Substitutions in a nanobody against an insect Ig-like domain

The starting design is a nanobody (VHH) of 124 residues, modelled with all three CDR loops against an Ig-like domain-containing protein from Neoptera. Structures and outcomes here are computed rather than measured, so every verdict on binding rests on how a predicted interface is judged.

Target: MDFLCFRVTDPPEITLKPKSQQVLNGSVVAFYCAARGDPNPSLYWRKNGKRVSENASRYKLMNFTQPGISLLKIEPVRLQRDNATYECIAENGVGDPVSVEATLTVIEGKSLA

Starting design: EVQLVESGGGLVRAGGSLRLSCAASLRAPNLIIFKMGWFRQDPGKEREFVAAIDWVAGSTSYPDSVKGRFTISKDNARNAVYLQMNNLKPEDTAVYYCAVGVVDKRNGEEYRYWGQGTQVTVSS

Here is the predicted structure of the unmutated complex.
């Protein structure tokens, strides 16, 4: 029984939430998310409930070299395709995963020369 | 650990221009800058937000008091931010501080590191 090490564990907690944004068509957008926990949480993103794949066209996920931190960059955003709810999910195997959502609204703007 | 070095302050006549510079030195390889900004403060008053730039997207934010007169820009390669201040008025006189927000899993939404400040004085 006592041969198991009791480890200090903590379920995930979001510490930096992505912010909902309204931006012009053709802009660059970044969503930031960070979470703490022990073990360090893994973070991933969903777009309208579907997991965003690594290196999808126009979508760049920051390489997860830093634990508990994730960035989703969209360059450029497009009116119809990128209007969505984006969800950051953090999990570490301790308790339930946690998540937070942000919306992106892409609007038409005046054409720039 | 981040060290901020500010420059470009000084004395200028009303209507004039100044350009402030701030370079960040990152001593911790795991720190991710997500924004940089400028604040200003008169003695005995609360610090006032002046400008911010998103480090990845490049979007900018200004209060109405400086909108149209001040422009923040960045140079990611140098970890530097600049504040171009045009049409300066006596009420712009203050100590200007550079600040950087870093992503930290413990406390990722604060401007955690601050410069020592540079004096800007606008005479009539």
């Amino acid at each position: 029984m006592d041969f198991l090490c009791f480890r200090v564990t903590d379920p995930p907690e979001i510490t930096l939430k992505p912010k909902s944004q309204q931006v012009l068509n053709g802009s660059v957008v970044a969503f930031y998310c960070a979470a703490r926990g022990d073990p360090n949480p893994s973070l991933y993103w969903r777009k309208n409930g579907k997991r965003v794949s690594e290196n999808a066209s126009r979508y760049k996920l920051m390489n997860f070299t830093q634990p508990g931190i994730s960035l989703l960059k969209i360059e450029p955003v497009r009116l119809q395709r990128d209007n969505a709810t984006y969800e950051c999910i953090a999990e570490n195997g301790v308790g339930d995963p946690v998540s937070v959502e942000a919306t992106l609204t892409v609007i038409e703007g005046k054409s720039l020369a | 650990e981040v060290q901020l070095v500010e420059s470009g302050g000084g004395l200028v006549r009303a209507g004039g221009s100044l350009r402030l510079s701030c370079a960040a030195s990152l001593r911790a390889p795991n720190l991710i800058i997500f924004k940089m900004g400028w604040f200003r403060q008169d003695p005995g008053k609360e610090r006032e937000f002046v400008a911010a730039i998103d480090w990845v997207a490049g979007s900018t934010s200004y209060p109405d008091s400086v909108k149209g007169r001040f422009t923040i820009s960045k140079d990611n390669a140098r970890n530097a931010v600049y504040l171009q201040m045009n049409n300066l008025k006596p009420e712009d006189t203050a100590v200007y501080y550079c600040a950087v927000g870093v992503v930290d899993k413990r406390n990722g939404e604060e401007y955690r590191y601050w410069g020592q400040g540079t004096q800007v004085t606008v005479s009539s």

Numbering is sequential along each chain, with no antibody scheme. The binder's F34, D54 and V56 gather around the target's Y32, and in CDR1, N30 and I32 meet target Q66 and I69. CDR3 lays V103 against target L16 and I69 and forms hydrogen bonds to target T15, R36 and N40. Each mutant is made from, and compared with, the best design so far, called the incumbent. All substitutions are in the binder.

V56M+A57V ranks about level with the start. M56 keeps target Y32 and L71 but gives up A30, K73 and the backbone hydrogen bond to Y32, while V57 picks up A30 and K73. The neighbours seem mostly to trade contacts, and neither substitution is kept.

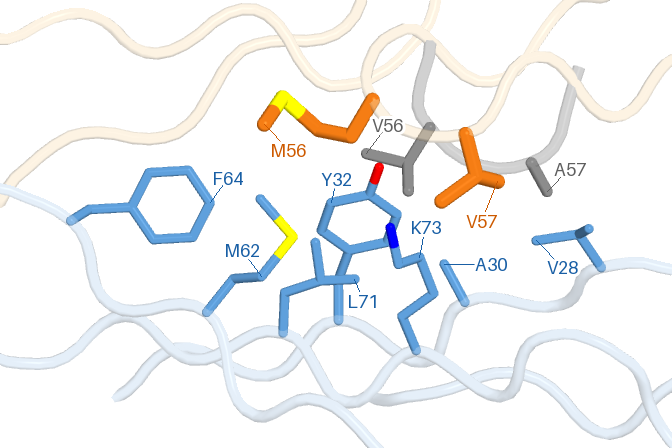
V56M+A57V near target A30, Y32, L71 and K73, with old side chains gray, new ones orange and target residues blue. Dashes in these pictures mark polar contacts in a single prediction; the text goes by what most predictions agree on, which may be fewer bonds.

L31T makes no appreciable difference to the prediction. The leucine only grazes target Q66 and the threonine has no lasting contact, so this position probably contributes little.

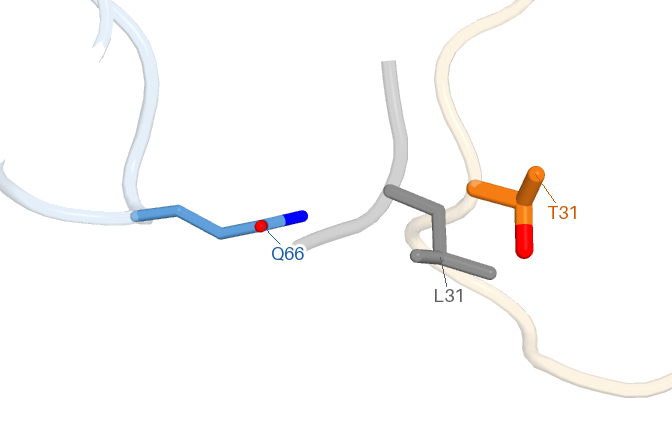
L31T beside target Q66.

K105Q ranks better and becomes the incumbent. Glutamine keeps the lysine's hydrogen bonds to target T15 and N40, adds one to the backbone of target A35, and settles against R36, P67 and G68. A neutral amide can both donate and accept hydrogen bonds, and likely suits the surroundings of target R36 better than another positive charge.

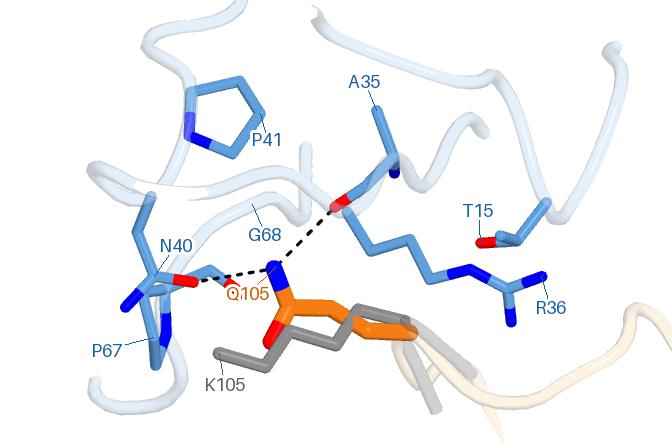
K105Q among target T15, A35, R36, N40, P67 and G68.

With F34L+K35I, computed binding goes down sharply. L34 still lies against target Y32, and I35 makes no lasting contact where the lysine sat near the like charge of target K19. These contacts do not explain the drop, and neither substitution can be blamed individually.

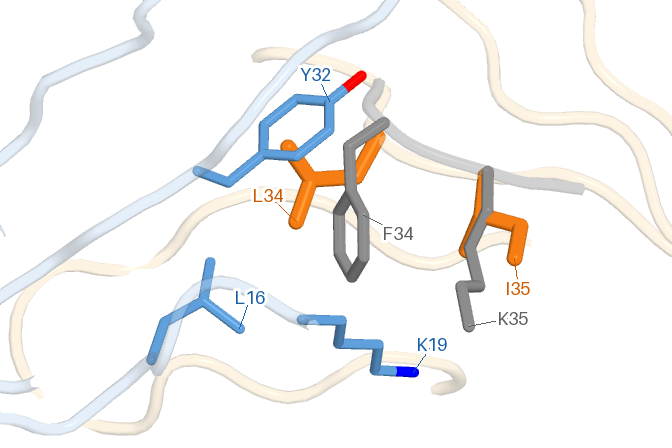
F34L+K35I near target L16, K19 and Y32.

I32K+E110Q comes out behind in the prediction. In the incumbent, the binder's I32 rests on target F64 and E110 forms a salt bridge with target K19. The lysine finds no stable partner, and the glutamine merely brushes target L16. Losing either the hydrophobic contact or the charge pair could be responsible.

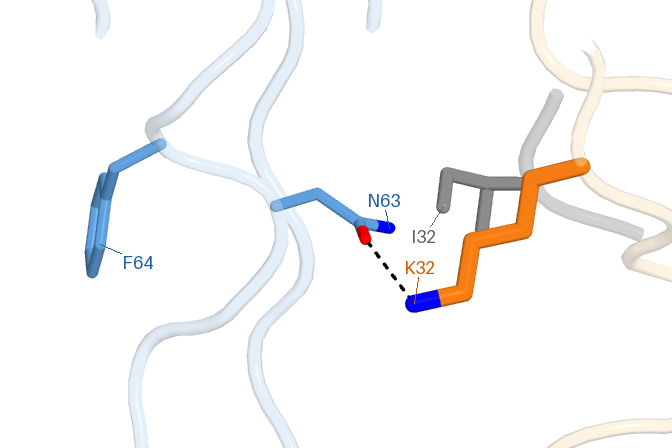
I32K near target N63 and F64.

The predicted effect of G108L is strongly negative. Glycine hardly reaches target T15, whereas leucine presses against target L16 and Y32. Meanwhile the binder's D54 stops leaning on Y32, and Q105 loses its hydrogen bond to target N40. The added bulk probably shifts the binder, or the loop needs a backbone shape that glycine allows.

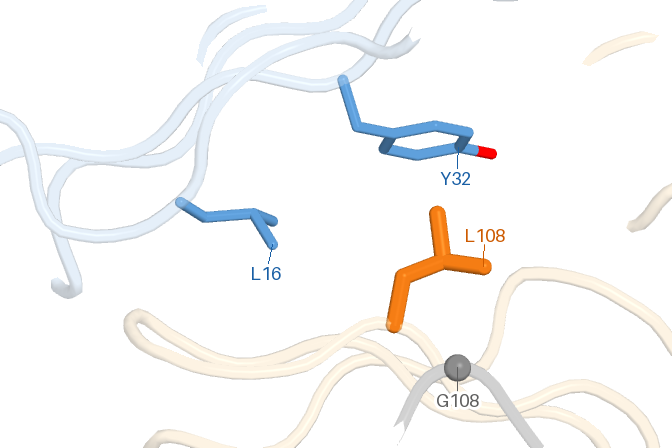
G108L near target L16 and Y32, with the old binder laid onto the new pose.

V56F+R106F comes out ahead, and both substitutions are carried forward. Valine touches target A30, Y32 and K73. Phenylalanine leaves A30 but spans the hydrophobic patch of Y32, M62, F64 and L71, with backbone hydrogen bonds to Y32 and K73. F106 lies against target R36, which the arginine only skims in the incumbent, and an aromatic ring is a plausible partner for that cation. Elsewhere, binder P29 and I32 engage target Q66, and Q105 trades its bond to target A35 for a backbone pairing with R36. This mutant alone cannot divide the credit.

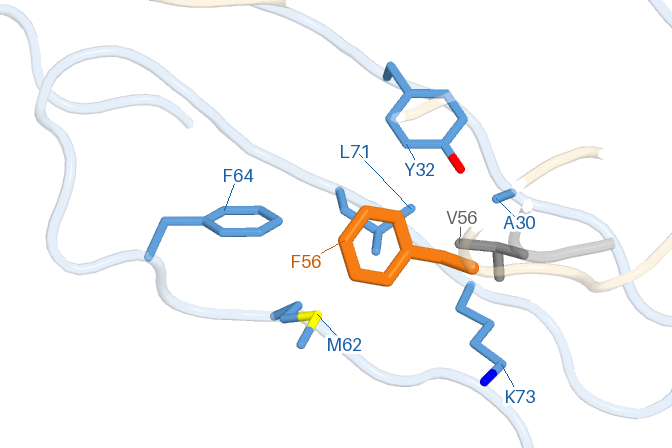
V56F among target A30, Y32, M62, F64, L71 and K73.

F34Y+Q105N ranks worse. Y34 keeps target Y32 and adds L16. N105 touches target R36 but lacks the glutamine's hydrogen bonds to T15, R36 and N40 and its contact with P67 and G68, and binder F106 leaves R36. The shorter amide looks the likelier cause, though it is not tested alone.

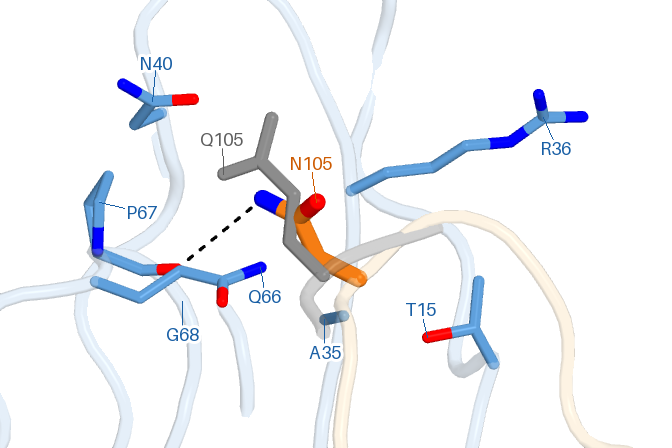
Q105N near target T15, R36, N40, P67 and G68.

I32L+F56V falls far behind the incumbent. L32 meets the same target residues as isoleucine: F64, Q66 and I69. V56 holds target Y32 and L71 but loses M62, F64 and the hydrogen bond to K73. Valine appears too small to cover the patch, although the leucine may share the cost.

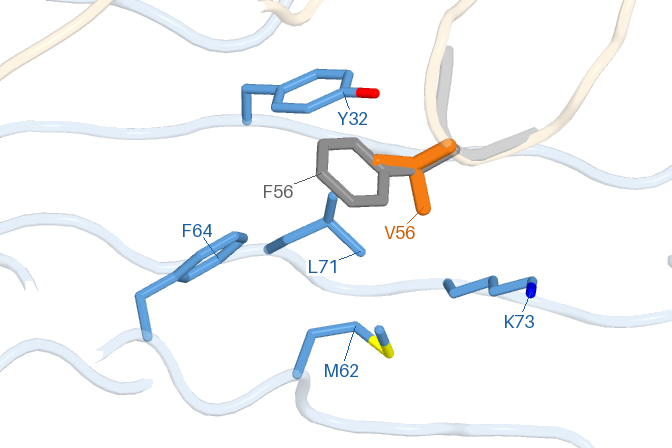
F56V near target Y32, M62, F64, L71 and K73.

For I32L+F34M, computed binding goes down. L32 keeps target F64 and I69 but lets go of Q66. M34 stays against target Y32 and gains a backbone hydrogen bond to it, while binder F56 loses its own and Q105 loses its backbone pairing with target R36. The leucine recurs from the previous mutant, which casts some suspicion on it.

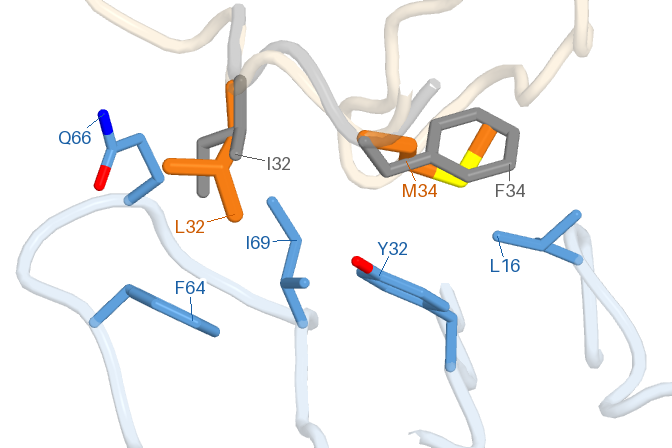
I32L+F34M near target L16, Y32, F64, Q66 and I69.

N30D+F34M leaves the ranking essentially unchanged. Position 30 stays at the fringe of target Q66 and I69. M34 touches target L16 and Y32, with the same gain and losses of backbone bonds as before. Since methionine is tolerated here, I32L is the likelier source of the previous drop.

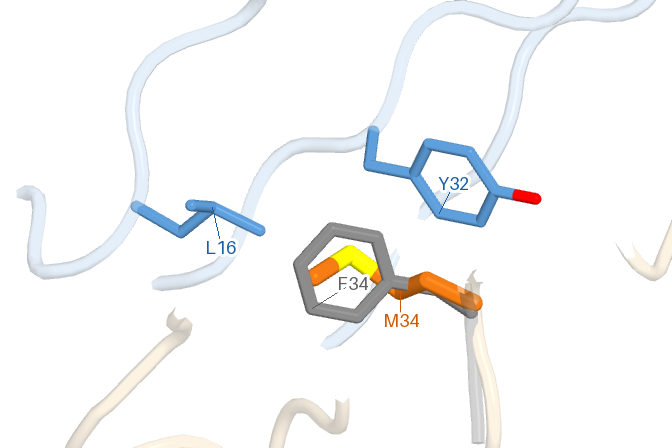
F34M beside target L16 and Y32.

W55I+D104N is also neutral in the prediction. Old and new residues alike make only glancing contact, position 55 with target Y32 and position 104 with target T15, A34 and I69. Binder F56 loses its backbone bond to Y32 at no evident cost.

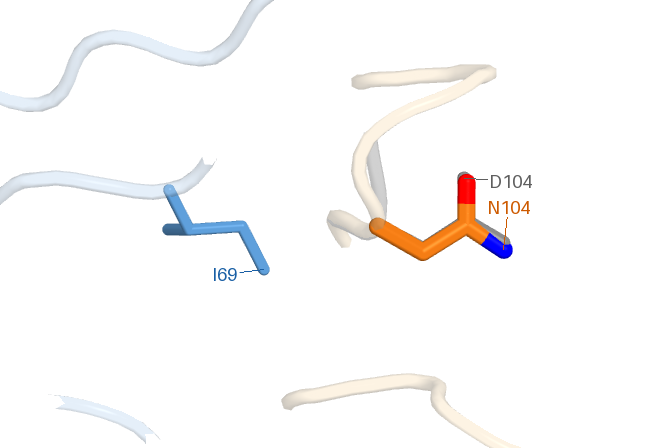
D104N near target I69.

N30D alone ranks about the same as the incumbent. Aspartate, like asparagine, just skirts target Q66, P67 and I69, so the added charge seems to have little to act on.

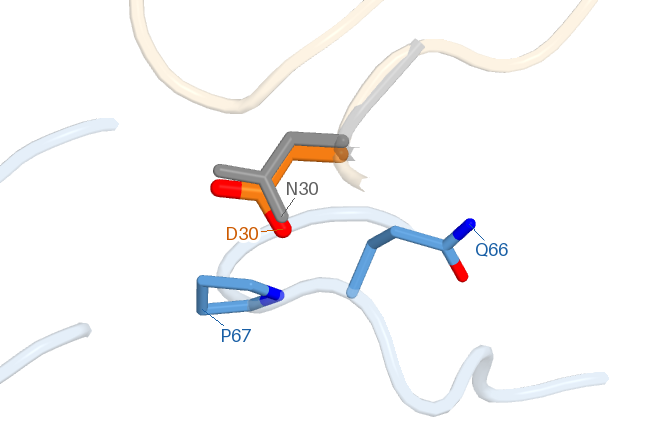
N30D beside target Q66 and P67.

P29Q+F56V has a negative predicted effect. Q29 loses the proline's backbone hydrogen bond to target Q66. V56 returns to target A30, Y32, L71 and K73, leaving M62 and F64 uncovered. Both mutants that restore valine fall behind, which supports a role for the ring at 56, though each carries another substitution.

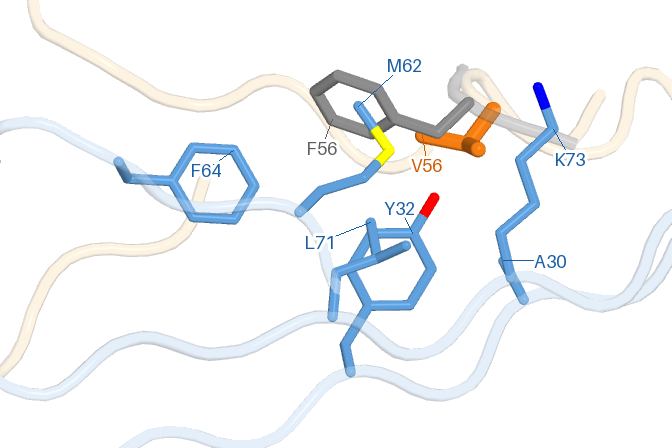
F56V among target A30, Y32, M62, F64, L71 and K73.

With F34M alone, computed binding holds steady. Methionine adds target L16 and a backbone hydrogen bond to Y32, and binder V103 regains target I69. Against that, F56 and Q105 lose their backbone bonds to target Y32 and R36 respectively. The gains and losses apparently cancel.

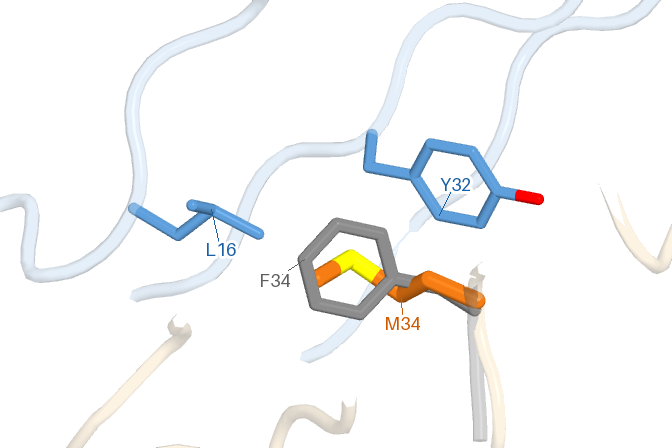
F34M against target L16 and Y32.

F34M+N107G ranks better, and the pair enters the incumbent. The contacts change just as they do with F34M alone, and position 107 only brushes target T15 before and after. The gain therefore points to N107G, by itself or together with the methionine. Contacts do not account for it, but glycine may let CDR3 turn with less strain.

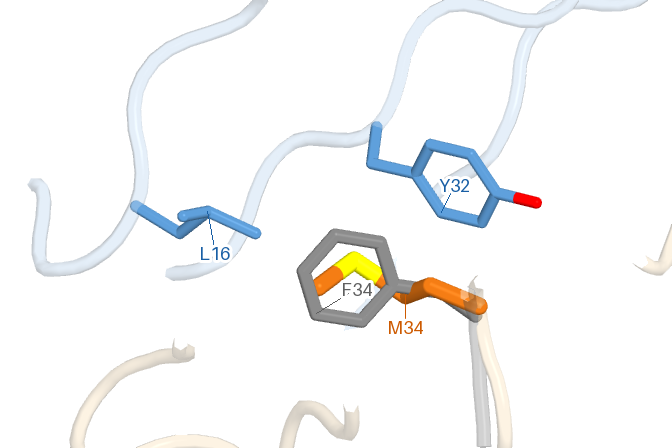
F34M next to target L16 and Y32.

N30D+I32L comes out behind in the prediction. D30 now rests on target P67, while L32 keeps F64 and I69 but loses Q66. Binder P29 also loses its bond to Q66, and M34 slips off target L16. N30D was neutral alone and every mutant with I32L ranks worse, so isoleucine's branching near the backbone may help seat CDR1.

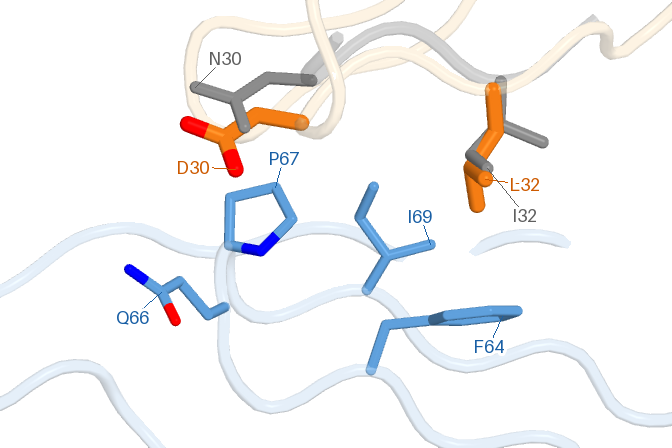
N30D+I32L near target F64, Q66, P67 and I69.

N30D+D104T neither raises nor lowers computed binding noticeably. D30 remains marginal to target Q66 and I69, and T104 to T15, A34 and I69. Binder Q105 gains target G68 as M34 loses L16, and the incumbent stays.

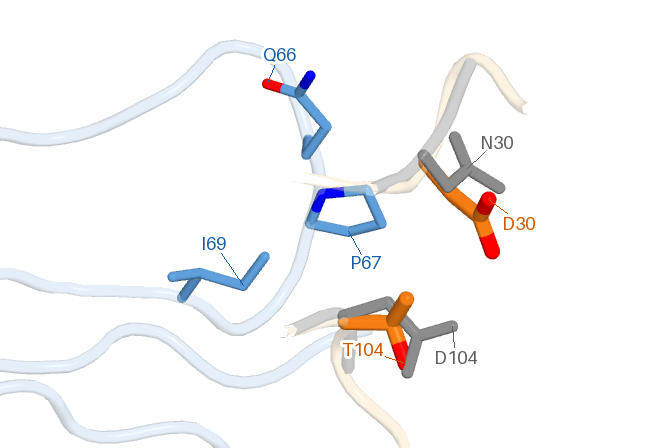
N30D+D104T near target Q66, P67 and I69.

The best design overall carries F34M+V56F+K105Q+R106F+N107G. It ranks far better than the start, and its interface is predicted with confidence.

Final design: EVQLVESGGGLVRAGGSLRLSCAASLRAPNLIIMKMGWFRQDPGKEREFVAAIDWFAGSTSYPDSVKGRFTISKDNARNAVYLQMNNLKPEDTAVYYCAVGVVDQFGGEEYRYWGQGTQVTVSS

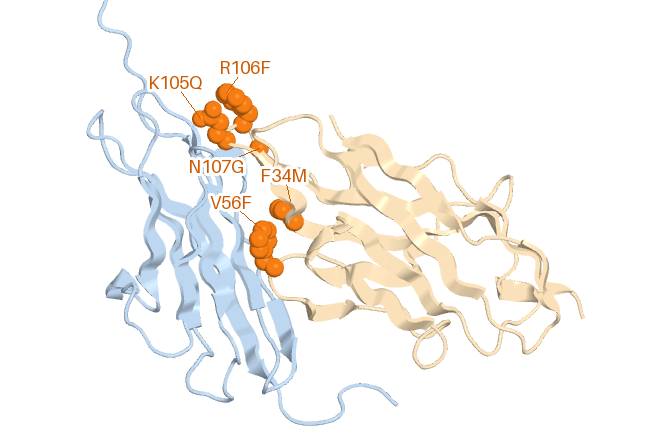
The whole final complex, with the target pale blue, the binder pale orange and side chains that differ from the start as orange spheres.

For this target, the predictions favor hydrophobic cover for the surface around Y32. That means an aromatic ring at binder position 56 reaching target M62, F64 and L71, methionine or phenylalanine at 34, and isoleucine at 32 against target F64, Q66 and I69. At 105 they favor glutamine, which hydrogen-bonds to target T15 and rests on P67. The best design also has phenylalanine at 106 against target R36 and glycine at 107, although neither is tested alone.

The retained binder residues complete the modelled interface: P29 bonds to target Q66, D54 to Y32 and E110 to K19, while A57 sits on V28 and V29, and V103 on L16 and I69. Binder positions 30, 31, 55 and 104 tolerate the changes tried. The predictions argue most directly against replacing G108 with a bulky leucine. On the evidence of paired substitutions, they also disfavor valine at 56, leucine at 32 and asparagine at 105, along with F34L+K35I and I32K+E110Q.